# Editing a helical minibinder against an oomycete ADP-ribosylation factor

The starting design is a helical minibinder of 91 residues that lays its first two helices against an ADP-ribosylation factor from Oomycota. All structures and binding effects described here are computed predictions, not experimental measurements.

Target sequence: MGNLVSQYLETAMDRMANYWAKPSRILLLGLDGAGKTTLLYKMKLGEAVTTIPTIGFNVETFQYKNIEFTAWDIGGQSKLRPLWRFYYEGADAVIFVLDSADRYRIDEAVEELHRVFEDHALRDCKLLVLANKQDQPGCMNVEELREKLSLHRVTRNPSHISKTVAVSGQGIDEGMVWLSRAVTSK

Starting binder sequence: SKEEFEEIFKEIEEVLDEELKLLKILEKKGLVEEYKEIIRELLNLAGEAYLEVRALMRKGEVDEKKLKEIREKIKEIAKKVKKAIEEAEKQ

Co-folded model of the target and the binder:
Amino acid sequence: MGNLVSQYLETAMDRMANYWAKPSRILLLGLDGAGKTTLLYKMKLGEAVTTIPTIGFNVETFQYKNIEFTAWDIGGQSKLRPLWRFYYEGADAVIFVLDSADRYRIDEAVEELHRVFEDHALRDCKLLVLANKQDQPGCMNVEELREKLSLHRVTRNPSHISKTVAVSGQGIDEGMVWLSRAVTSK
Amino acid sequence: SKEEFEEIFKEIEEVLDEELKLLKILEKKGLVEEYKEIIRELLNLAGEAYLEVRALMRKGEVDEKKLKEIREKIKEIAKKVKKAIEEAEKQ
Repeated sequence: MGNLVSQYLETAMDRMANYWAKPSRILLLGLDGAGKTTLLYKMKLGEAVTTIPTIGFNVETFQYKNIEFTAWDIGGQSKLRPLWRFYYEGADAVIFVLDSADRYRIDEAVEELHRVFEDHALRDCKLLVLANKQDQPGCMNVEELREKLSLHRVTRNPSHISKTVAVSGQGIDEGMVWLSRAVTSK
Repeated sequence: SKEEFEEIFKEIEEVLDEELKLLKILEKKGLVEEYKEIIRELLNLAGEAYLEVRALMRKGEVDEKKLKEIREKIKEIAKKVKKAIEEAEKQ
């Protein structure tokens, strides 16, 4: 018998799959170390994932039922940024993962989020921000993060911030339920 | 060897630089939409080569046959990119 947290997350992922009847593409972005890989494993993507060749040194694509996730780190070398747009096209949503405990890099993460959404290909995308690592002492709360993020300047499309703890899976279901409704309600 | 892996990664990076050059030419000539599928294919092929090299590096054992096959794939990608550049420049 799995633990209560694992069973709860499995139920939430099943409900999300039922809401997402049509094929969808989601970009999973964030600085290195924010917890993107841990979140993908907690969403059980490692068991059902089909690996598709990617460009760049850390771009990976995963498939879960009707949802294709494409994930990469957005910091660092930017000379290849013009080529990233060929992965933006057709995306229904962006999930942006933040390390809520990393006060030294939060401004960098915010700056990169704003730059990504300057691309025309993402103008119609919904935006889910996962404020990850909320279990760590001294982390930034959602109110502080909302102020720093200034999401109204990033996109006019619907956006949402969810509190998550990737190692336990806490909060992922709330964010994904919001996102599924946002993507399908248009 | 470690040096061999680094050399192959540099070769892939050079292909990506040429793909960026292709994009810039296409933007100047207004041809991006016409070449969109070709660019995506070339990007995916370079990404595939990258993943194959990374997988070999993780194993820690050097498979010289496989490395040669990957380097030939990279050369073929480079040829396709150069051909696309030449065709775009003629338009």

On binder helix 1, Leu16, Leu20 and Leu23 cover a helical patch of the target made of Leu80, Pro82, Leu83 and Phe86. From helix 2, Val32, Lys36, Ile39 and Leu43 also gather around target Phe86. Salt bridges join binder Glu13 and Asp17 to target Lys79, binder Glu27 to target Arg85, and binder Lys36 and Arg40 to target Glu89. Farther along helix 2, Asn44, Glu48 and Tyr50 meet target Tyr87, Pro53 and Phe57, respectively.

Every edit is to the binder, and each trial builds on the best design so far.

## Trial 1: L20S and N44I

Binder Leu20 rests on target Pro82 and Leu83, while Asn44 hydrogen-bonds to target Tyr87. For L20S with N44I, predicted binding is much lower, and no reliable bound arrangement emerges. Serine is probably too small and polar to cover the patch under the leucine, although the two edits cannot be separated here. The starting design stays.

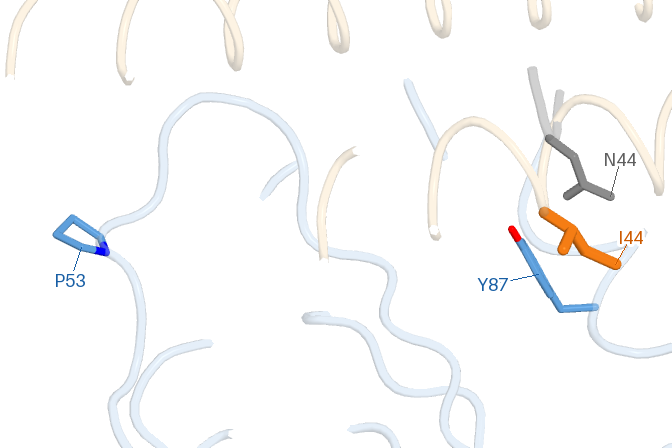
N44I near target Pro53 and Tyr87, with the old side chain gray, the new one orange and target residues blue. The close-ups each come from a single predicted structure, whose polar contacts are dashed; the discussion ignores those that don't recur across predictions.

## Trial 2: L16I, V32I, R40I and N44I

Binder Leu16 touches target Leu80 and Val32 touches target Phe86, while Arg40 and Asn44 make polar links to target Glu89 and Tyr87. With all four changed to isoleucine, modelled binding deteriorates sharply, and the edits are dropped. The binder's placement becomes uncertain. Isoleucine's side chain can form neither a salt bridge nor a hydrogen bond, which may contribute.

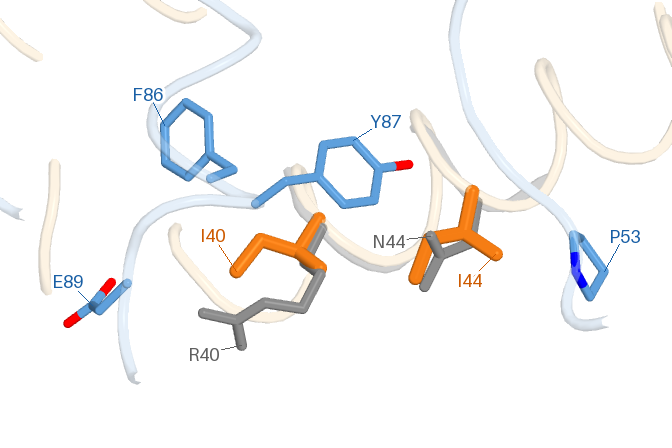
N44I and R40I overlaid on the earlier pose, near target Phe86, Tyr87 and Glu89.

## Trial 3: E19M, L23R, L43W and N44L

Binder Glu19 grazes target Leu83, and Leu23 lies on target Pro82 and Phe86. Leu43 meets target Ile55, Leu83 and Phe86, and Asn44 bonds to target Tyr87. Carrying these edits, the computed complex appears far less stable than the start, which is retained. No convincing fit is found. A charge at 23 and a bulky ring at 43 could each disrupt the hydrophobic packing.

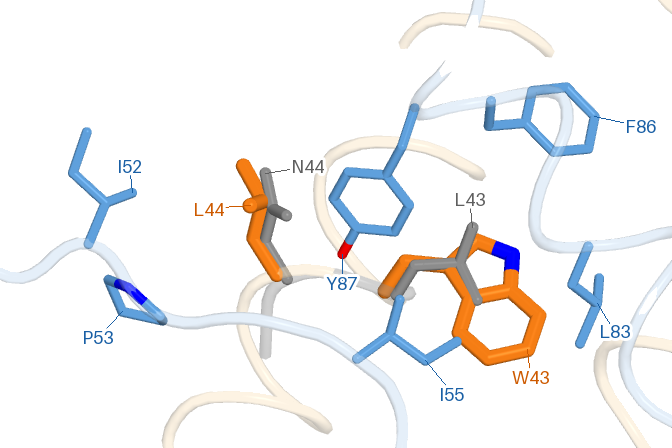
L43W and N44L overlaid on the earlier pose, near target Ile55, Leu83, Phe86 and Tyr87.

## Trial 4: I39H

Binder Ile39 presses against the ring of target Phe86. For I39H, the predicted binding verdict is strongly unfavorable, so isoleucine stays. The variant has no dependable position on the target. Because this edit comes alone, it suggests that the space beside Phe86 suits an aliphatic side chain much better than a polar ring.

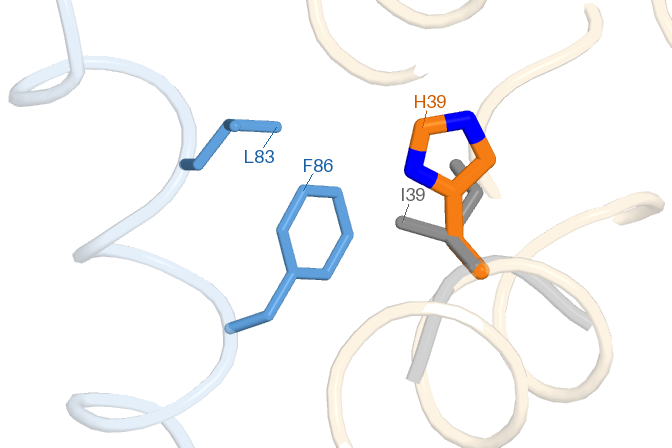
I39H overlaid on the earlier pose, beside target Phe86.

## Trial 5: D17Y and N44F

Binder Asp17 forms a salt bridge with target Lys79, and Asn44 hydrogen-bonds to target Tyr87. For D17Y with N44F, predicted binding is higher, and both edits are carried forward.

Tyr17 lies against target Lys79 and Leu80, and Phe44 against target Tyr87. The binder shifts, bringing its Phe9 onto target Ile55 and its Arg54 onto target Ile52, while Arg40 replaces Lys36 in packing against target Glu89. The rings plausibly bury more surface than the short polar residues do, but this trial cannot divide the credit.

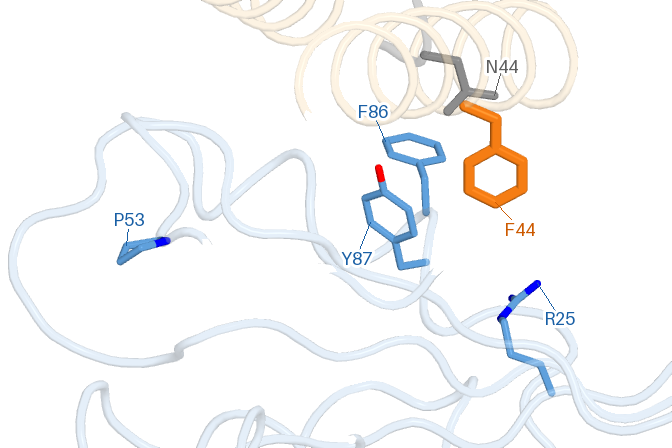
N44F among target Arg25, Pro53, Phe86 and Tyr87.

## Trial 6: L20E and K36N

Binder Leu20 now contacts target Pro82, and Lys36 keeps its salt bridge with target Glu89. With L20E and K36N, computed binding falls far below that of the best design so far, and neither is kept. The model cannot place the binder with confidence. An acid facing a nonpolar patch and a missing charge pair are both plausible causes.

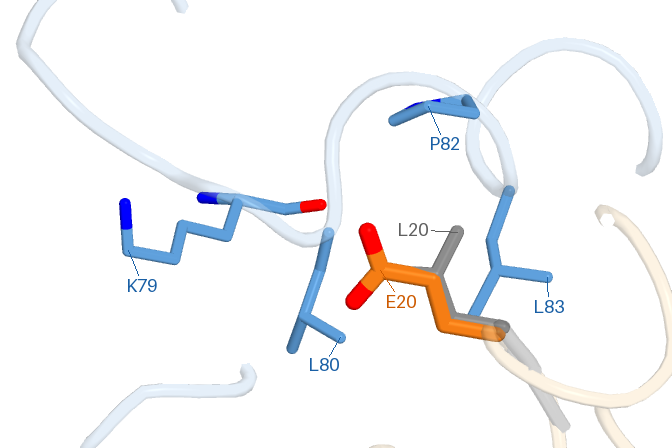
L20E overlaid on the earlier pose, near target Lys79, Leu80, Pro82 and Leu83.

## Trial 7: Y17D

This edit restores aspartate where binder Tyr17 covers target Lys79 and Leu80. Carrying Y17D, the modelled complex appears much less stable, with no well-defined arrangement. Tyr17 stays, and it evidently matters when Phe44 is present. Its broad packing surface seems to be worth more here than a possible salt bridge.

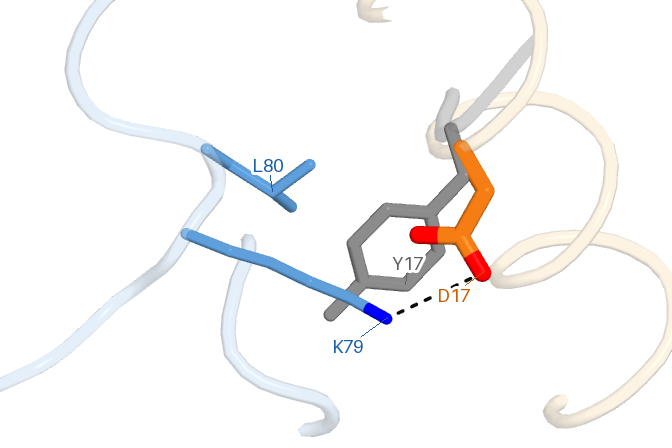
Y17D beside target Lys79 and Leu80.

## Trial 8: L20R and R54V

Binder Leu20 sits on target Pro82, while Arg54 touches target Ile52 and pairs with target Glu60. Looking at L20R with R54V, the predicted binding verdict is neutral, and the best design so far is unchanged.

Arg20 keeps the Pro82 contact and hydrogen-bonds to the backbone of target Lys79. Val54 still touches Ile52 but has no salt bridge, and binder Leu43 gains contact with target Phe86. Arginine's long hydrocarbon stem may stand in for leucine, though a gain at one position could be masking a loss at the other.

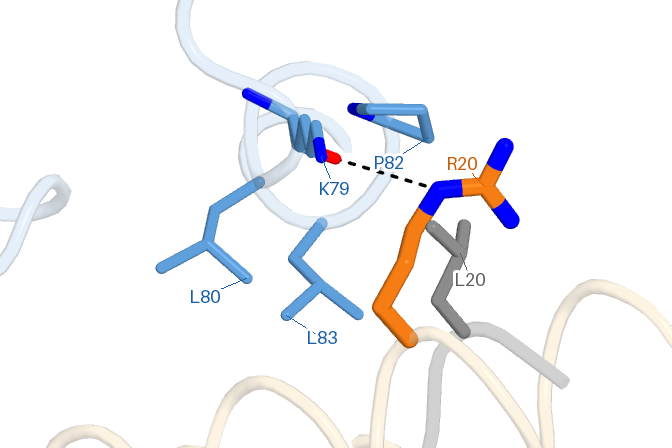
L20R near target Lys79, Leu80, Pro82 and Leu83.

## Trial 9: F9Y

Binder Phe9 leans on target Ile55, and the edit adds a hydroxyl to its ring. For F9Y, predicted binding is lower, so phenylalanine remains. Tyr9 only brushes Ile55. Binder Val32 gains packing against target Phe86, but Arg40 loses its packing against target Glu89. The hydroxyl may be awkward to accommodate beside a nonpolar side chain.

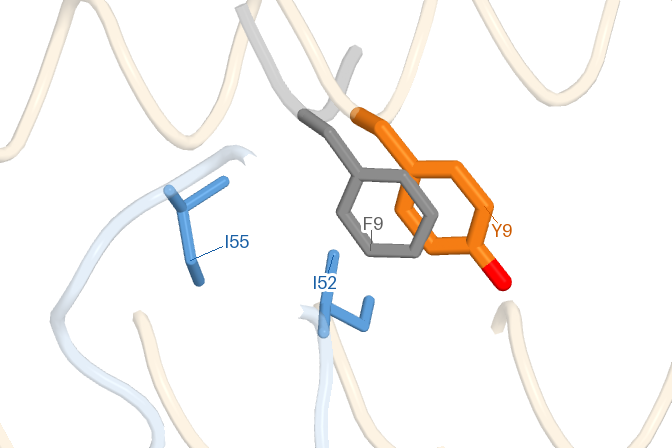
F9Y near target Ile52 and Ile55.

## Trial 10: V32S and I39A

Binder Val32 lightly touches target Arg85 and Phe86, and Ile39 packs against that same phenylalanine. With V32S and I39A, expected binding deteriorates greatly, and the pair is discarded. No trustworthy docking results. Both edits remove hydrophobic bulk around Phe86, a likely cause that agrees with the I39H result.

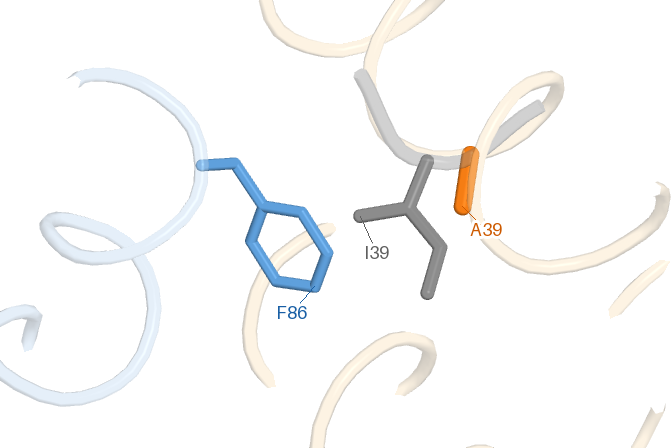
I39A overlaid on the earlier pose, beside target Phe86.

## Trial 11: G47I

Binder Gly47, in helix 2, has no side chain and scarcely reaches target Phe57. Carrying G47I, the predicted complex appears far more stable, and this becomes the best design so far.

Ile47 reaches target Trp72 and Tyr87. Elsewhere, binder Leu16 and Leu23 gain contact with target Leu83, and Val32 with target Phe86. The isoleucine probably fills an empty space among the target's aromatic rings. Replacing a flexible glycine may also steady the helix.

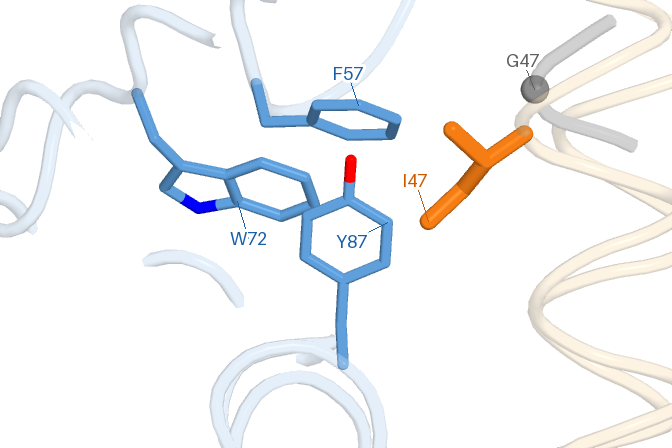
G47I among target Phe57, Trp72 and Tyr87.

## Trial 12: L20G

Binder Leu20 now spans target Leu80, Pro82 and Leu83. For L20G, the computed binding verdict is strongly unfavorable, and leucine is retained. Gly20 makes only glancing contact with Leu83. Binder Leu16 and Tyr17 lose their packing on target Leu83 and Leu80, and Arg58 loses a salt bridge to target Glu60. A substantial side chain at 20 thus seems to help seat even distant parts of the binder.

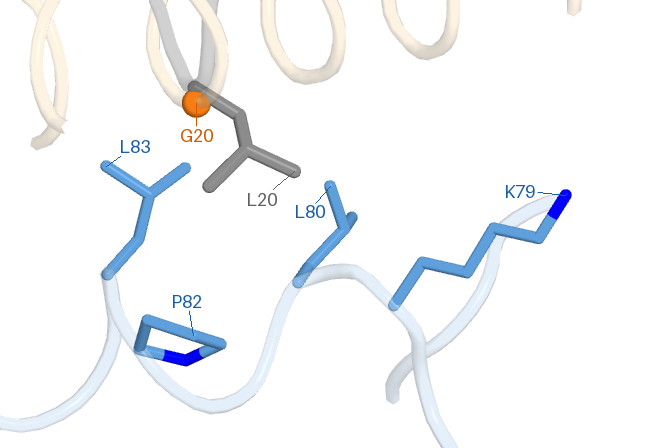
L20G near target Lys79, Leu80, Pro82 and Leu83.

## Trial 13: E13K, Y50W, L51I and M57Q

At this stage binder Glu13 touches target Ile55, and Tyr50 touches target Ile55 and Val59. Leu51 lies on target Val59 and Thr61, and Met57 on target Ile52. For these four edits, predicted binding is higher, and all are carried forward.

Trp50 stretches across target Phe57, Asn58 and Val59 and hydrogen-bonds to Asn58. Ile51 and Gln57 keep their predecessors' partners, while Lys13 just skims target Gln77. Binder Tyr17 gains a hydrogen bond to Gln77, and Arg58 settles against target Tyr41 and Ile52. In exchange, Tyr17 gives up target Lys79, and Leu16 gives up target Phe57 and Leu83. The larger ring at 50 is an attractive explanation, but its contribution is not isolated.

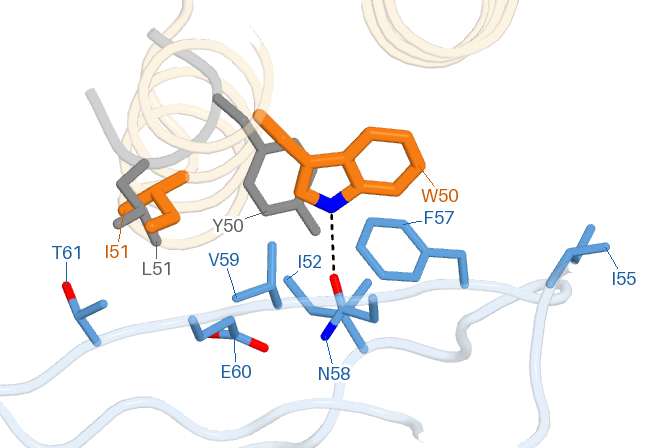
Y50W and L51I along target Phe57, Asn58, Val59 and Thr61.

## Trial 14: L20E, K29N, F44G and A84M

Binder Leu20 covers target Leu80, Pro82 and Leu83, and Phe44 rests on target Arg25 and Tyr87. Binder Lys29 and Ala84 have no consistent target partner. With the four edits, modelled binding drops steeply, and none is adopted.

Glu20 merely grazes target Ile55, and positions 29, 44 and 84 make no lasting contact. Binder Arg40 loses its hydrogen bond to the backbone of target Glu89, and Arg58 leaves target Tyr41. The lost hydrophobic packing at 20 and 44 is the likeliest cause.

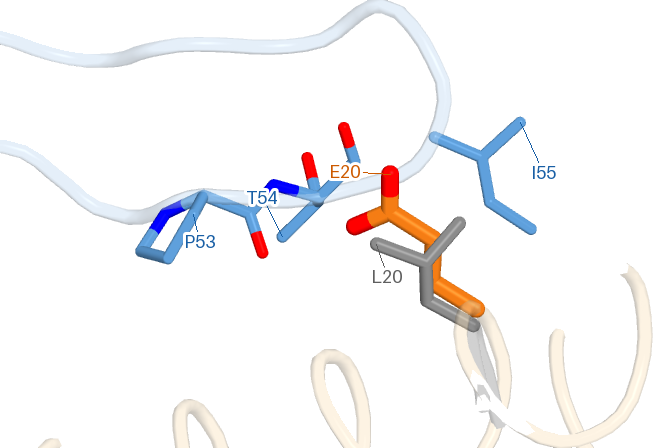
L20E with the old binder overlaid on the new pose, near target Pro53, Thr54 and Ile55.

## Trial 15: R54K and R58E

Binder Arg54 and Arg58 both touch target Ile52 and form salt bridges with target Glu60. Arg54 also hydrogen-bonds to target Asn58 and the Ile52 backbone, and Arg58 rests on target Tyr41. Carrying R54K and R58E, the computed complex appears less stable, so both arginines stay.

Lys54 keeps the backbone bond but loses the Asn58 bond and the salt bridge. Glu58 hydrogen-bonds to Tyr41 but puts a negative charge near Glu60. Trading attraction for repulsion probably outweighs that new bond.

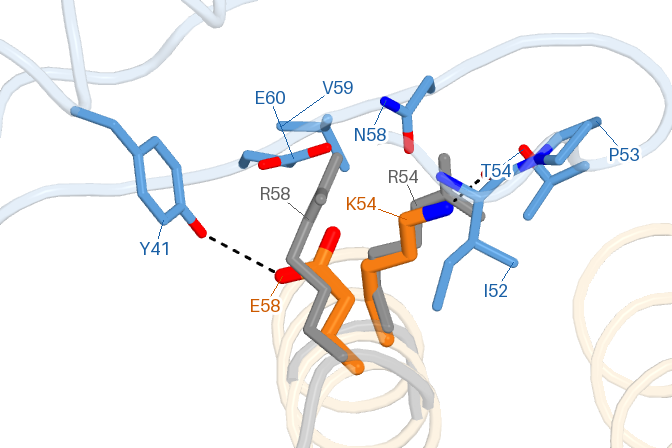
R54K and R58E near target Tyr41, Ile52, Asn58 and Glu60.

## Trial 16: L16F, L23A, K36Y and R58S

Binder Leu16 meets target Leu80 and Trp84, and Leu23 meets target Pro82, Leu83 and Phe86. Lys36 and Arg58 combine packing with salt bridges to target Glu89 and Glu60. Looking at this set, the predicted binding verdict is heavily unfavorable, and it is set aside. The bound position is too uncertain to reveal a cause, though a shortened side chain at 23 and the removal of both positive charges are candidates.

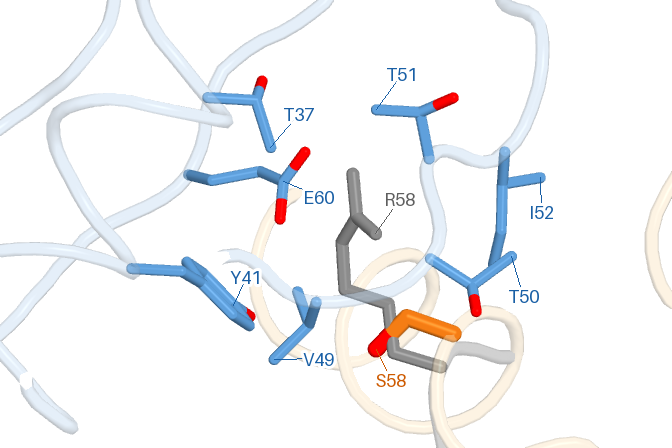
R58S overlaid on the earlier pose, near target Tyr41, Ile52 and Glu60.

## Trial 17: Y17K, I47Y, W50Y and I51L

Binder Tyr17 engages target Gln77 and Leu80, and Ile47 nestles among target Phe57, Trp72 and Tyr87. Trp50 and Ile51 together cover target Phe57, Asn58, Val59 and Thr61. For these edits, predicted binding is much lower, no clear placement emerges, and none is kept. Tyr50 and Leu51 are tolerated in earlier designs, so suspicion falls on losing the ring at 17 or crowding the space at 47.

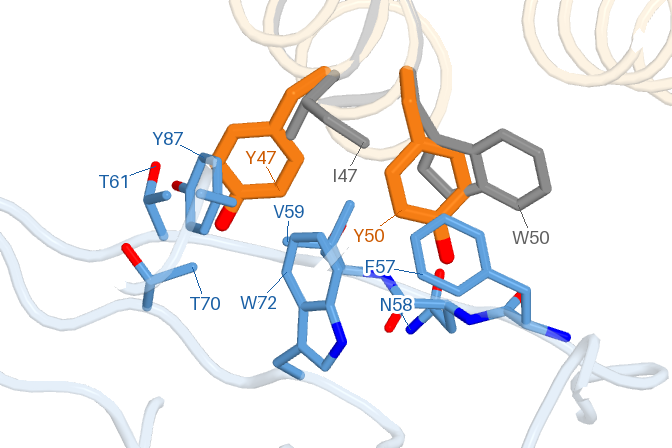
I47Y and W50Y overlaid on the earlier pose, near target Phe57, Val59, Trp72 and Tyr87.

## What this target wants from a binder

The best design overall comes from trial 13 and is predicted to bind far better than the start. It carries E13K, D17Y, N44F, G47I, Y50W, L51I and M57Q.

Final binder sequence: SKEEFEEIFKEIKEVLYEELKLLKILEKKGLVEEYKEIIRELLFLAIEAWIEVRALQRKGEVDEKKLKEIREKIKEIAKKVKKAIEEAEKQ

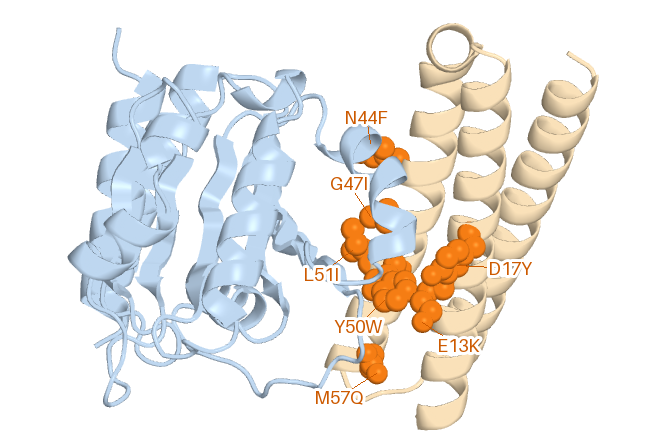
The whole final complex, with the target pale blue, the binder pale orange and side chains that differ from the start as orange spheres.

The predictions favor a continuous hydrophobic face across two binder helices. Aliphatic side chains at 16, 20, 23, 39 and 43 cover the target's helical patch from Leu80 to Tyr87. Isoleucine at 47, among target Phe57, Trp72 and Tyr87, gives the clearest predicted gain from a single edit. Aromatic residues extend this face: binder Phe9 and Tyr17 are each supported by a single-edit comparison, while Phe44 and Trp50 are favored as parts of combinations.

Around that face, the models favor complementary charges, with binder Lys36 and Arg40 facing target Glu89, Glu27 facing target Arg85, and arginines at 54 and 58 facing target Glu60.

They disfavor glycine at binder position 20, histidine at 39, aspartate at 17 and tyrosine at 9. With less certainty, because the edits come in groups, they also argue against serine or glutamate at 20, shrinking the side chains around target Phe86, large rings at 43 or 47, and an acid beside target Glu60.